The binder covered a largely helical surface of a DUF2529 domain-containing protein from Bacillales, where charged and nonpolar side chains lay together. All structures and outcomes here were computed, not measured in a laboratory.

Target sequence: MLKMFSTQLTGLFNRIQDKEEFSIEDGARLLAQAAVGDGSIYICGLKEMAAVEAEATEGAEPLVSAKKWTALDEIQEADRVLLLSRYSRDKEAVEIARALTEKNIPFVAVSTAVENNSDDLTSLADIHIDLRLVKGLLPNEEGGRFGYPSSIAALFVYFALKLTIDEIIAEYE

Starting binder: SDEEKIKKILKLLEKAQKRLDKYLEEYEKIKKDIKKLPPEDRPKEIRELRKAEVKINIYADFIRVLREKLEKIEEKIEKEES

Here is the predicted structure of the unmutated complex.
Amino acid sequence: MLKMFSTQLTGLFNRIQDKEEFSIEDGARLLAQAAVGDGSIYICGLKEMAAVEAEATEGAEPLVSAKKWTALDEIQEADRVLLLSRYSRDKEAVEIARALTEKNIPFVAVSTAVENNSDDLTSLADIHIDLRLVKGLLPNEEGGRFGYPSSIAALFVYFALKLTIDEIIAEYE
Amino acid sequence: SDEEKIKKILKLLEKAQKRLDKYLEEYEKIKKDIKKLPPEDRPKEIRELRKAEVKINIYADFIRVLREKLEKIEEKIEKEES
């Protein structure tokens, strides 16, 4: 079981790396605008995505200019937002995305893209990075899937963004 | 060395320009397509136009910064040669 999970997780990281290369680059450059300017990078991680807030602000190597999201009122023109949710259609995530759009705050969204007939994070975000975690990584005995490591996938994408942002900031120095 | 810095900046400029050109093409395509849409479908495409504009601004600003760095290095070399 653990070997299968580890193999599937590695496969997921490879797919994200291969398929999201440009969205990660664009996302990192958008977020870096805050760090090289006078703004902050606000991290809004819904539910299990709060792990990214902790990593970015309290980790061993915090993200430059990072702050935990508290309220839209604190966000100014120079700020950028990293919004993370499980699915692209999650209600609370979409509400935050609409509010950011109305305030003209550029933002990056990280979530698994799922089919949706209305606006979701894939349409609302300036940059959307797809976690590509539609189903659990392990089969169960009833033909379903389980083992759903959303926070792990989000942390992988977070580190890809963080490392790229650091490189971008070095380009400006 | 200054030569190594110039080579690095030129490589970054080339990459950034390719990305800018891509998003400029995307912007113009969306702008053209909006004229063909029924009014009820236009708000979604206007959002896509805004998203392309954000990406254009990202890479345009980066190119400006890189060109400023290149000018400073070239000025330094000219002073050292005189």
């Amino acid at each position: 079981m653990l070997k299968m999970f580890s193999t599937q997780l590695t496969g997921l990281f490879n797919r994200i790396q291969d398929k999201e290369e440009f969205s990660i680059e664009d996302g990192a450059r958008l977020l870096a605008q805050a760090a090289v300017g006078d703004g902050s990078i606000y991290i809004c991680g819904l539910k299990e995505m709060a792990a990214v807030e902790a990593e970015a602000t309290e980790g061993a190597e915090p993200l430059v200019s990072a702050k935990k999201w508290t309220a839209l009122d604190e966000i100014q023109e120079a700020d950028r937002v990293l919004l993370l949710s499980r699915y692209s259609r999650d209600k609370e995530a979409v509400e935050i995305a609409r509010a950011l759009t109305e305030k003209n705050i550029p933002f990056v969204a990280v979530s698994t893209a799922v089919e949706n007939n209305s606006d979701d994070l894939t349409s609302l975000a300036d940059i959307h990075i797809d976690l590509r975690l539609v189903k659990g990584l392990l089969p169960n005995e009833e033909g379903g899937r389980f083992g759903y490591p959303s926070s792990i996938a989000a942390l992988f994408v977070y580190f890809a963004l963080k490392l790229t942002i650091d490189e971008i900031i070095a380009e400006y120095e | 060395s200054d030569e190594e810095k110039i080579k690095k900046i030129l490589k970054l400029l080339e990459k950034a320009q390719k990305r800018l050109d891509k998003y400029l093409e995307e912007y113009e395509k969306i702008k053209k397509d909006i004229k063909k849409l029924p009014p009820e479908d236009r708000p979604k495409e206007i959002r896509e136009l805004r998203k392309a504009e954000v990406k254009i601004n990202i890479y345009a600003d980066f190119i400006r910064v890189l060109r400023e760095k290149l000018e400073k290095i070239e000025e330094k070399i000219e002073k050292e040669e005189s």

This 82-residue minibinder met the target with its first two helices. Each step made swaps in the baseline, the best design so far. Swapped residues belong to the binder, and their contact partners to the target.

## Step 1

Arg47→Asn, Leu49→Val, Lys51→Asn and Phe62→Trp changed helix 2. Arg47 had paired with target Asp119, Lys51 had hydrogen-bonded to the backbone around Ser123, and Phe62 had rested on Arg29, Glu171 and Tyr172. Leu49 had no lasting contact.

These swaps undermined the predicted interaction. Trp62 hydrogen-bonded to Glu171, but the Asp119 salt bridge and the Thr122 backbone bond disappeared, perhaps because asparagine is short and uncharged.

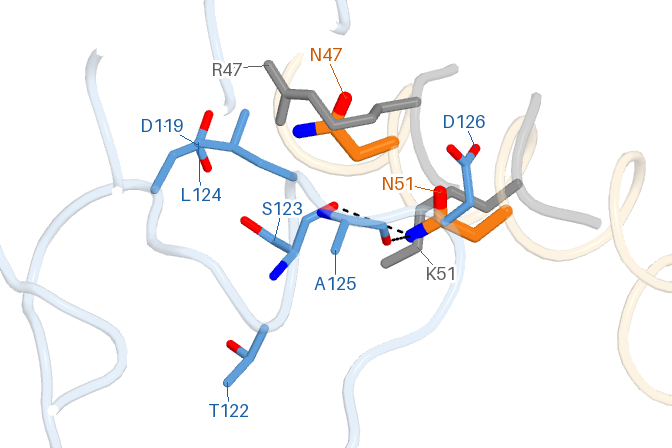
Lys51→Asn and Arg47→Asn near target Asp119 and Thr122 through Asp126, with old side chains gray, new ones orange and target residues blue. These views use one predicted model apiece and draw its polar contacts as dashes; only those that persist from model to model count as bonds in the text.

## Step 2

Arg19→Tyr and Arg47→Trp replaced the salt-bridge partners of target Asp26 and Asp119, on helices 1 and 2 respectively.

The pair appeared to compromise predicted binding severely. No reliable placement emerged, possibly because neutral rings could not replace the charge pairing.

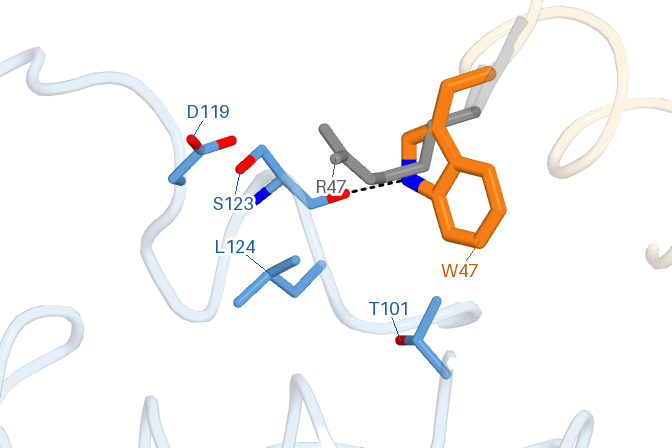
Arg47→Trp near target Asp119, Ser123 and Leu124.

## Step 3

Lys55→Arg accompanied Phe62→Trp. Lys55 had leaned on target Ile127, and Phe62 on Arg29, Glu171 and Tyr172.

The variant was predicted to outperform the baseline, and both swaps were kept. Arg55 took over the Asp26 salt bridge from binder Arg19 and bonded to the Asp126 backbone, while Trp62 hydrogen-bonded to Glu171. Their added hydrogen-bond donors plausibly suited this acidic surface, though neither swap was tested alone.

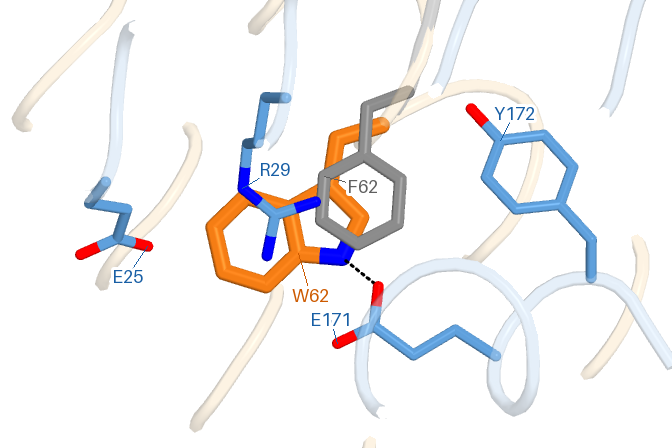
Phe62→Trp beside target Arg29, Glu171 and Tyr172.

## Step 4

Lys15→Val, Arg19→Asn, Asn57→Thr and Lys69→Met spanned both helices. Lys15 and Arg19 had paired with target Glu25, Lys69 had bonded to the Glu171 backbone, and Asn57 had no steady partner.

The modelled interaction was greatly weakened. Val15 and Asn19 lost contact, Thr57 grazed Gln33, and Met69 lay against Tyr172. Removing so much positive charge near an acidic surface was a likely cause.

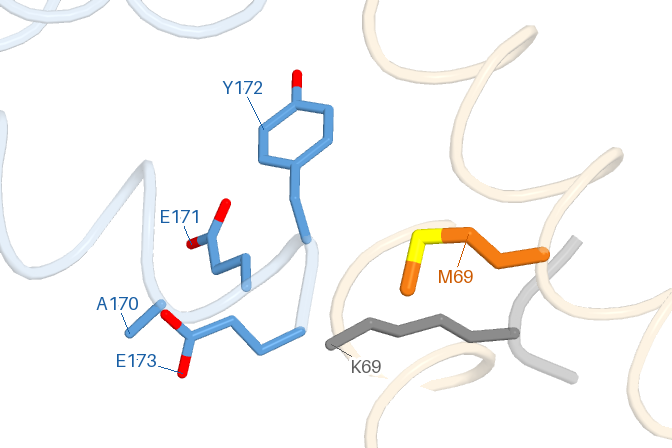
Lys69→Met beside target Glu171 and Tyr172.

## Step 5

Asp61→Trp alone replaced a helix 2 residue that had hydrogen-bonded to target Tyr172.

The swap appeared to boost predicted binding and was carried forward. Trp61 settled on Gln33 and Val36, and the binder shifted, bringing its Lys8 to the backbone of target Ala170 and Glu171 while giving up the Glu25 salt bridges. The broad ring probably buried surface that aspartate could not cover.

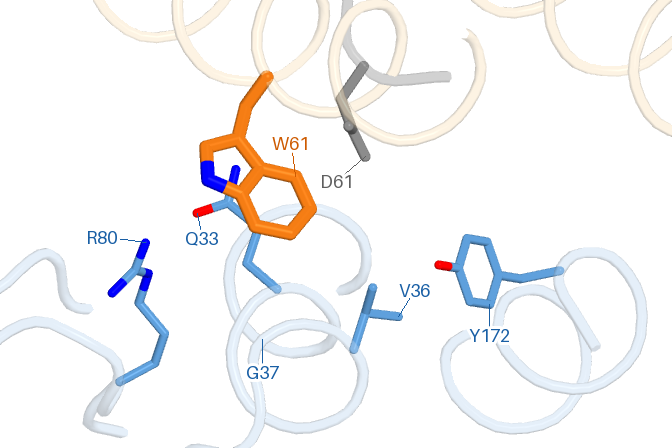
Asp61→Trp near target Gln33, Val36 and Tyr172.

## Step 6

Lys22→Tyr and Ile58→Thr came next. Binder Lys22 had only brushed target Phe22, whereas Ile58 had nestled against Arg29, Leu30 and Ile127.

The variant was predicted to match the baseline, which stayed. Tyr22 made no steady contact, and Thr58 retained only Arg29. A restored salt bridge from binder Arg47 to target Asp119 may have offset the lost packing.

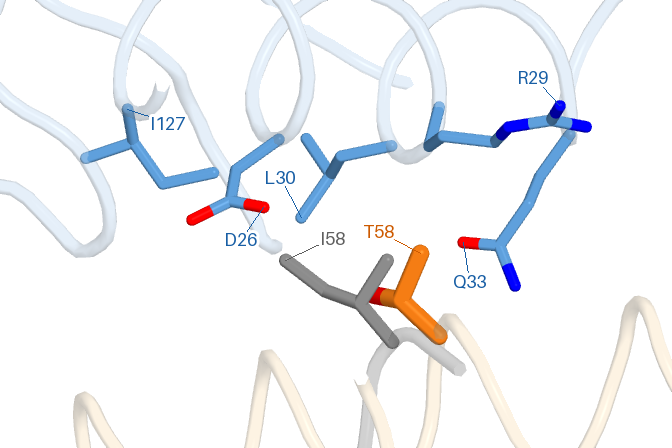
Ile58→Thr near target Arg29, Leu30 and Ile127.

## Step 7

Leu12→Val shortened a side chain lying on target Glu171, and Ile58→Lys put a charge where isoleucine had met Arg29, Leu30 and Ile127.

The predicted interaction suffered. Val12 still touched Glu171, and Lys58 paired with Asp26 but lost Ile127. The new salt bridge may not have repaid the cost of placing a charge beside Leu30 and Arg29.

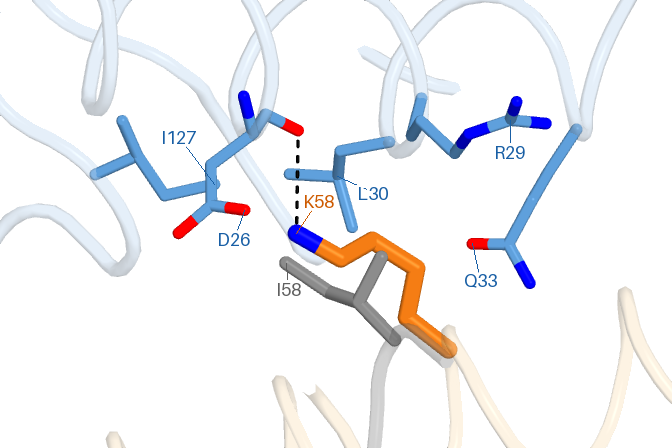
Ile58→Lys among target Asp26, Arg29, Leu30 and Ile127.

## Step 8

Lys8→Arg was combined with Arg55→Tyr. Lys8 had bonded to the backbone of target Ala170 and Glu171, and Arg55 had paired with Asp26 while touching Ile127.

Computed binding declined. Arg8 still found backbone partners, at Glu171 and Glu173. Tyr55 lay against Asp26 and Ile127 without a salt bridge, making the lost charge the likelier cause.

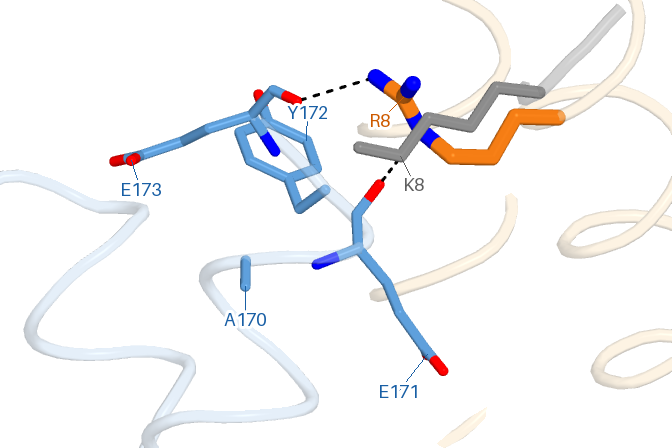
Lys8→Arg near target Ala170, Glu171 and Glu173.

## Step 9

The swaps were Arg19→Tyr, Lys22→Arg, Val54→Phe and Trp61→Glu. Arg19 had engaged target Phe22 and Asp26, binder Lys22 had skimmed that phenylalanine, Val54 had touched Asp126, and Trp61 had covered Gln33 and Val36.

The prediction fell below the baseline. In a shifted pose, Tyr19 and Arg22 met target Phe22, and Phe54 reached Leu30 and Pro106. Glu61 found no steady partner, consistent with step 5's preference for tryptophan over an acid.

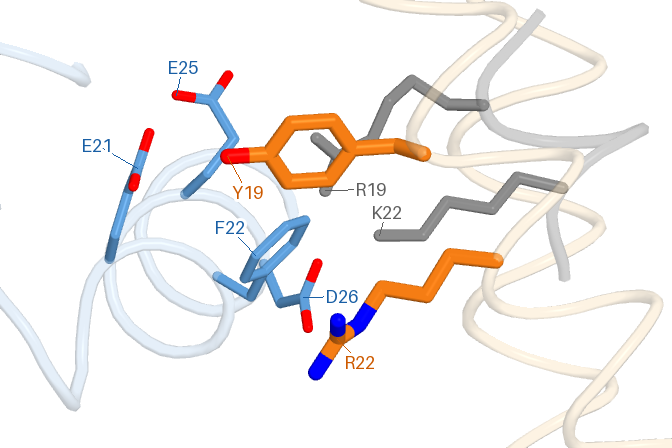
Arg19→Tyr and Lys22→Arg near target Phe22, Glu25 and Asp26.

## Step 10

Ile58→Val trimmed the side chain facing target Arg29, Leu30 and Ile127. Lys69→His replaced a residue that had touched Tyr172 and bonded to its backbone.

The modelled interaction was essentially undisturbed, and the baseline stood. Val58 kept Arg29 and Leu30, and His69 still touched Tyr172. As in step 6, a smaller branched residue seemed tolerable at 58.

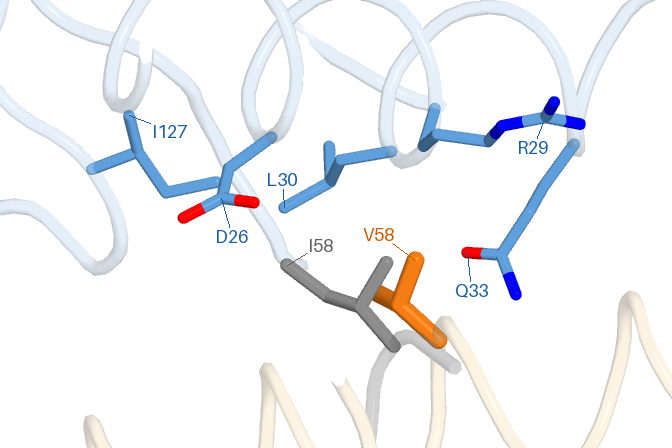
Ile58→Val near target Arg29, Leu30 and Ile127.

## Step 11

Glu3→Arg altered a position with no steady contact. Tyr59→Gln removed a ring that had lain on target Asp26 and Arg29 and hydrogen-bonded to the former.

The swaps appeared to compromise predicted binding. Arg3 stayed out of contact, Gln59 bonded to Arg29 instead, and the pose shifted. Tyrosine's combination of ring and hydroxyl had probably helped to seat the helix.

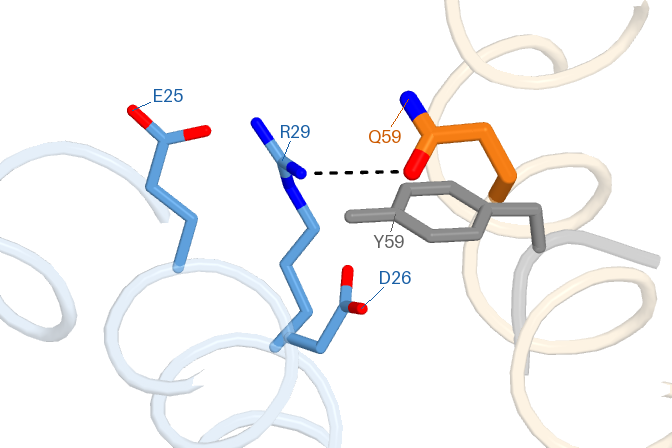
Tyr59→Gln beside target Asp26 and Arg29.

## Step 12

Arg19→Lys was paired with Trp62→Asp. Arg19 had contacted target Phe22 and Asp26, while Trp62 had spread across Arg29, Ala32, Gln33, Val36, Ile168 and Tyr172.

The variant was predicted to be worse than the baseline. Lys19 only grazed Phe22. Asp62 paired with Arg29 and bonded to Tyr172, but it lost most of the packing and sat near the like-charged Glu171, both plausible penalties.

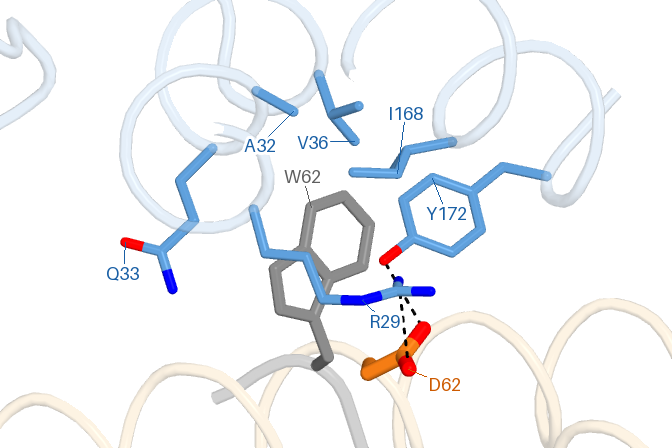
Trp62→Asp among target Arg29, Val36, Ile168 and Tyr172.

## Step 13

Lys15→Met, Arg55→Ile, Ile58→Lys and Trp61→Phe were made together. Lys15 had sat near the like-charged target Arg29, Arg55 had paired with Asp26, Ile58 had lain by Leu30, and Trp61 had covered Gln33 and Val36.

The predicted interaction was badly undermined, and the binder could not be placed reliably. Losing the charge at 55 and adding one at 58 echoed steps 8 and 7, but the causes could not be separated.

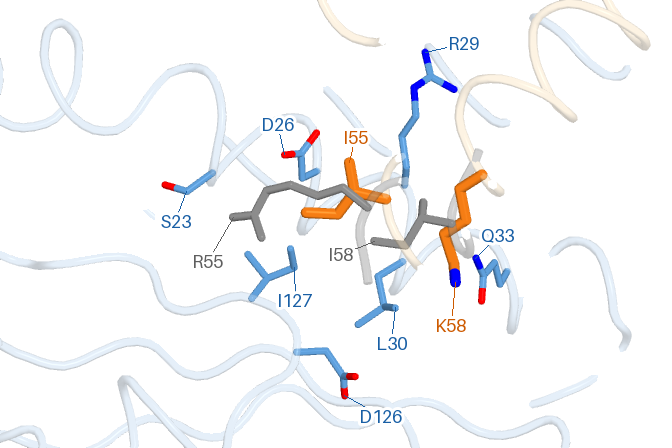
Ile58→Lys and Arg55→Ile near target Asp26, Leu30 and Ile127.

## Step 14

The swaps were Lys15→Arg, Arg47→Leu, Lys51→Asp and Val65→Lys. Lys15 had been close to target Arg29, Arg47 and Lys51 had only skimmed Ser123 and Thr122 respectively, and Val65 had rested on Tyr172.

Computed binding improved, and this variant became the baseline. Arg15 formed a salt bridge with Glu171, Leu47 met Ser123, Lys65 lay on Val36, and Asp51 had no steady partner. Trading repulsion for attraction at 15 was a plausible contributor, though it was not isolated.

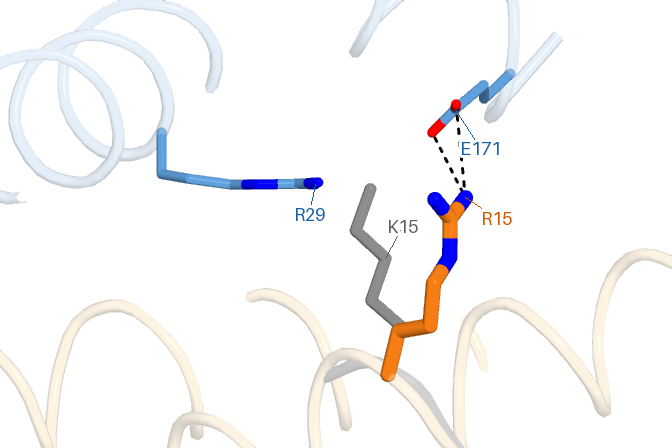
Lys15→Arg near target Arg29 and Glu171.

## Step 15

Ile9→Leu and Leu12→Val changed helix 1. Ile9 had no lasting contact, and Leu12 had rested on target Glu171.

The prediction was about level with the baseline, which was retained. Leu9 reached Tyr172 as binder Leu66 lost it, and Val12 kept Glu171. This tolerance of Val12 pointed to Lys58 as the likelier problem in step 7.

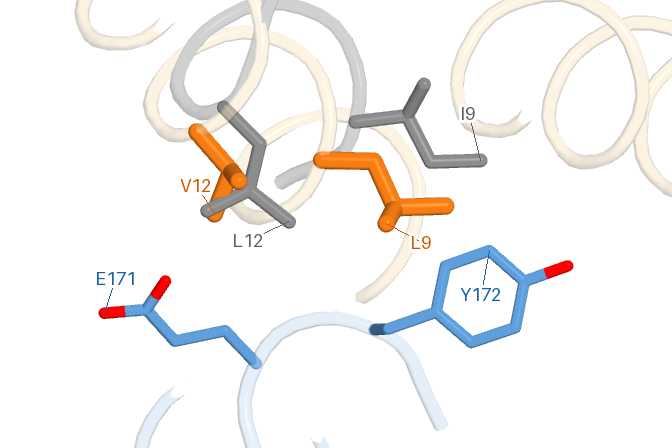
Leu12→Val and Ile9→Leu beside target Glu171 and Tyr172.

## Step 16

Arg19→Asn, Val54→Thr, Trp62→Lys and Leu66→Ile were combined. Arg19 had touched target Phe22, Val54 Asp126 and Leu66 Tyr172, while Trp62 had covered the patch around Ala32, Val36 and Ile168.

The modelled interaction deteriorated sharply, leaving no dependable pose. As in step 12, a charge replacing the ring at 62 may have been to blame, although the other swaps could have contributed.

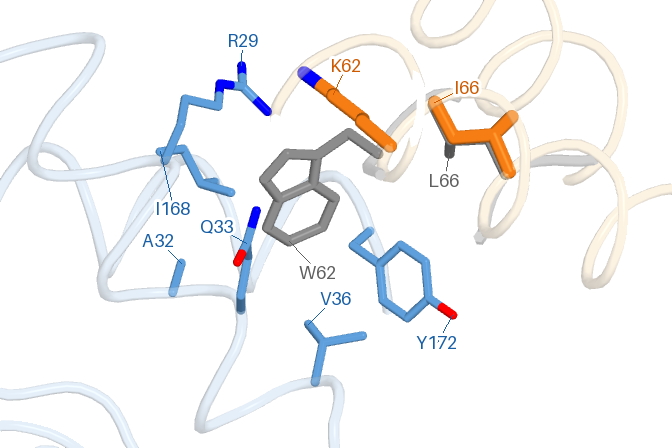
Trp62→Lys and Leu66→Ile, with the variant laid onto the earlier design's pose, near target Arg29, Val36, Ile168 and Tyr172.

## The resulting design

The best design came from step 14. It carried Lys15→Arg, Arg47→Leu, Lys51→Asp, Lys55→Arg, Asp61→Trp, Phe62→Trp and Val65→Lys, and was predicted to bind far better than the start, with a confidently modelled interface.

Final binder: SDEEKIKKILKLLERAQKRLDKYLEEYEKIKKDIKKLPPEDRPKEILELRDAEVRINIYAWWIRKLREKLEKIEEKIEKEES

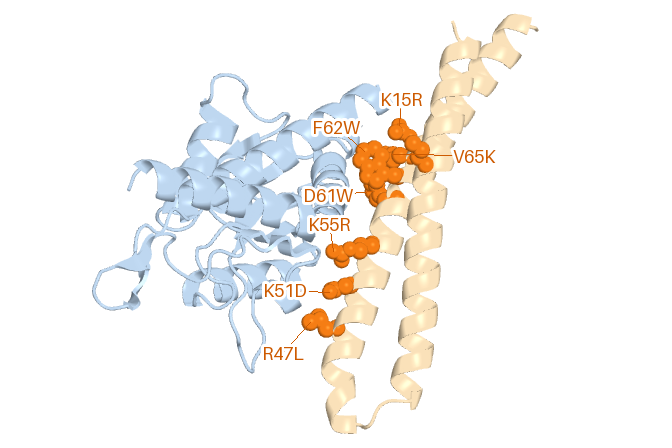
The whole final complex, with the target pale blue, the binder pale orange and side chains that differ from the start as orange spheres.

The predictions favored large aromatic side chains at the center of helix 2: Trp61 on target Gln33 and Val36, Trp62 across the patch from Arg29 to Ile168 and Tyr172, and Tyr59 against Asp26 and Arg29. Only the swap at 61 was tested alone. Position 58 suited an uncharged, branched residue facing target Arg29 and Leu30.

Around this core, they favored positive charges that reached target acids, with Arg55 at Asp26 and Arg15 at Glu171. Binder Arg19 also seemed worth keeping, since every variant replacing it fared worse, albeit alongside other swaps. Positions 9, 12, 22 and 69 appeared more forgiving. The changes to avoid, by these predictions, were a charge at 58 or 62, an acid at 61, and loss of the charge at 55 or the ring at 59.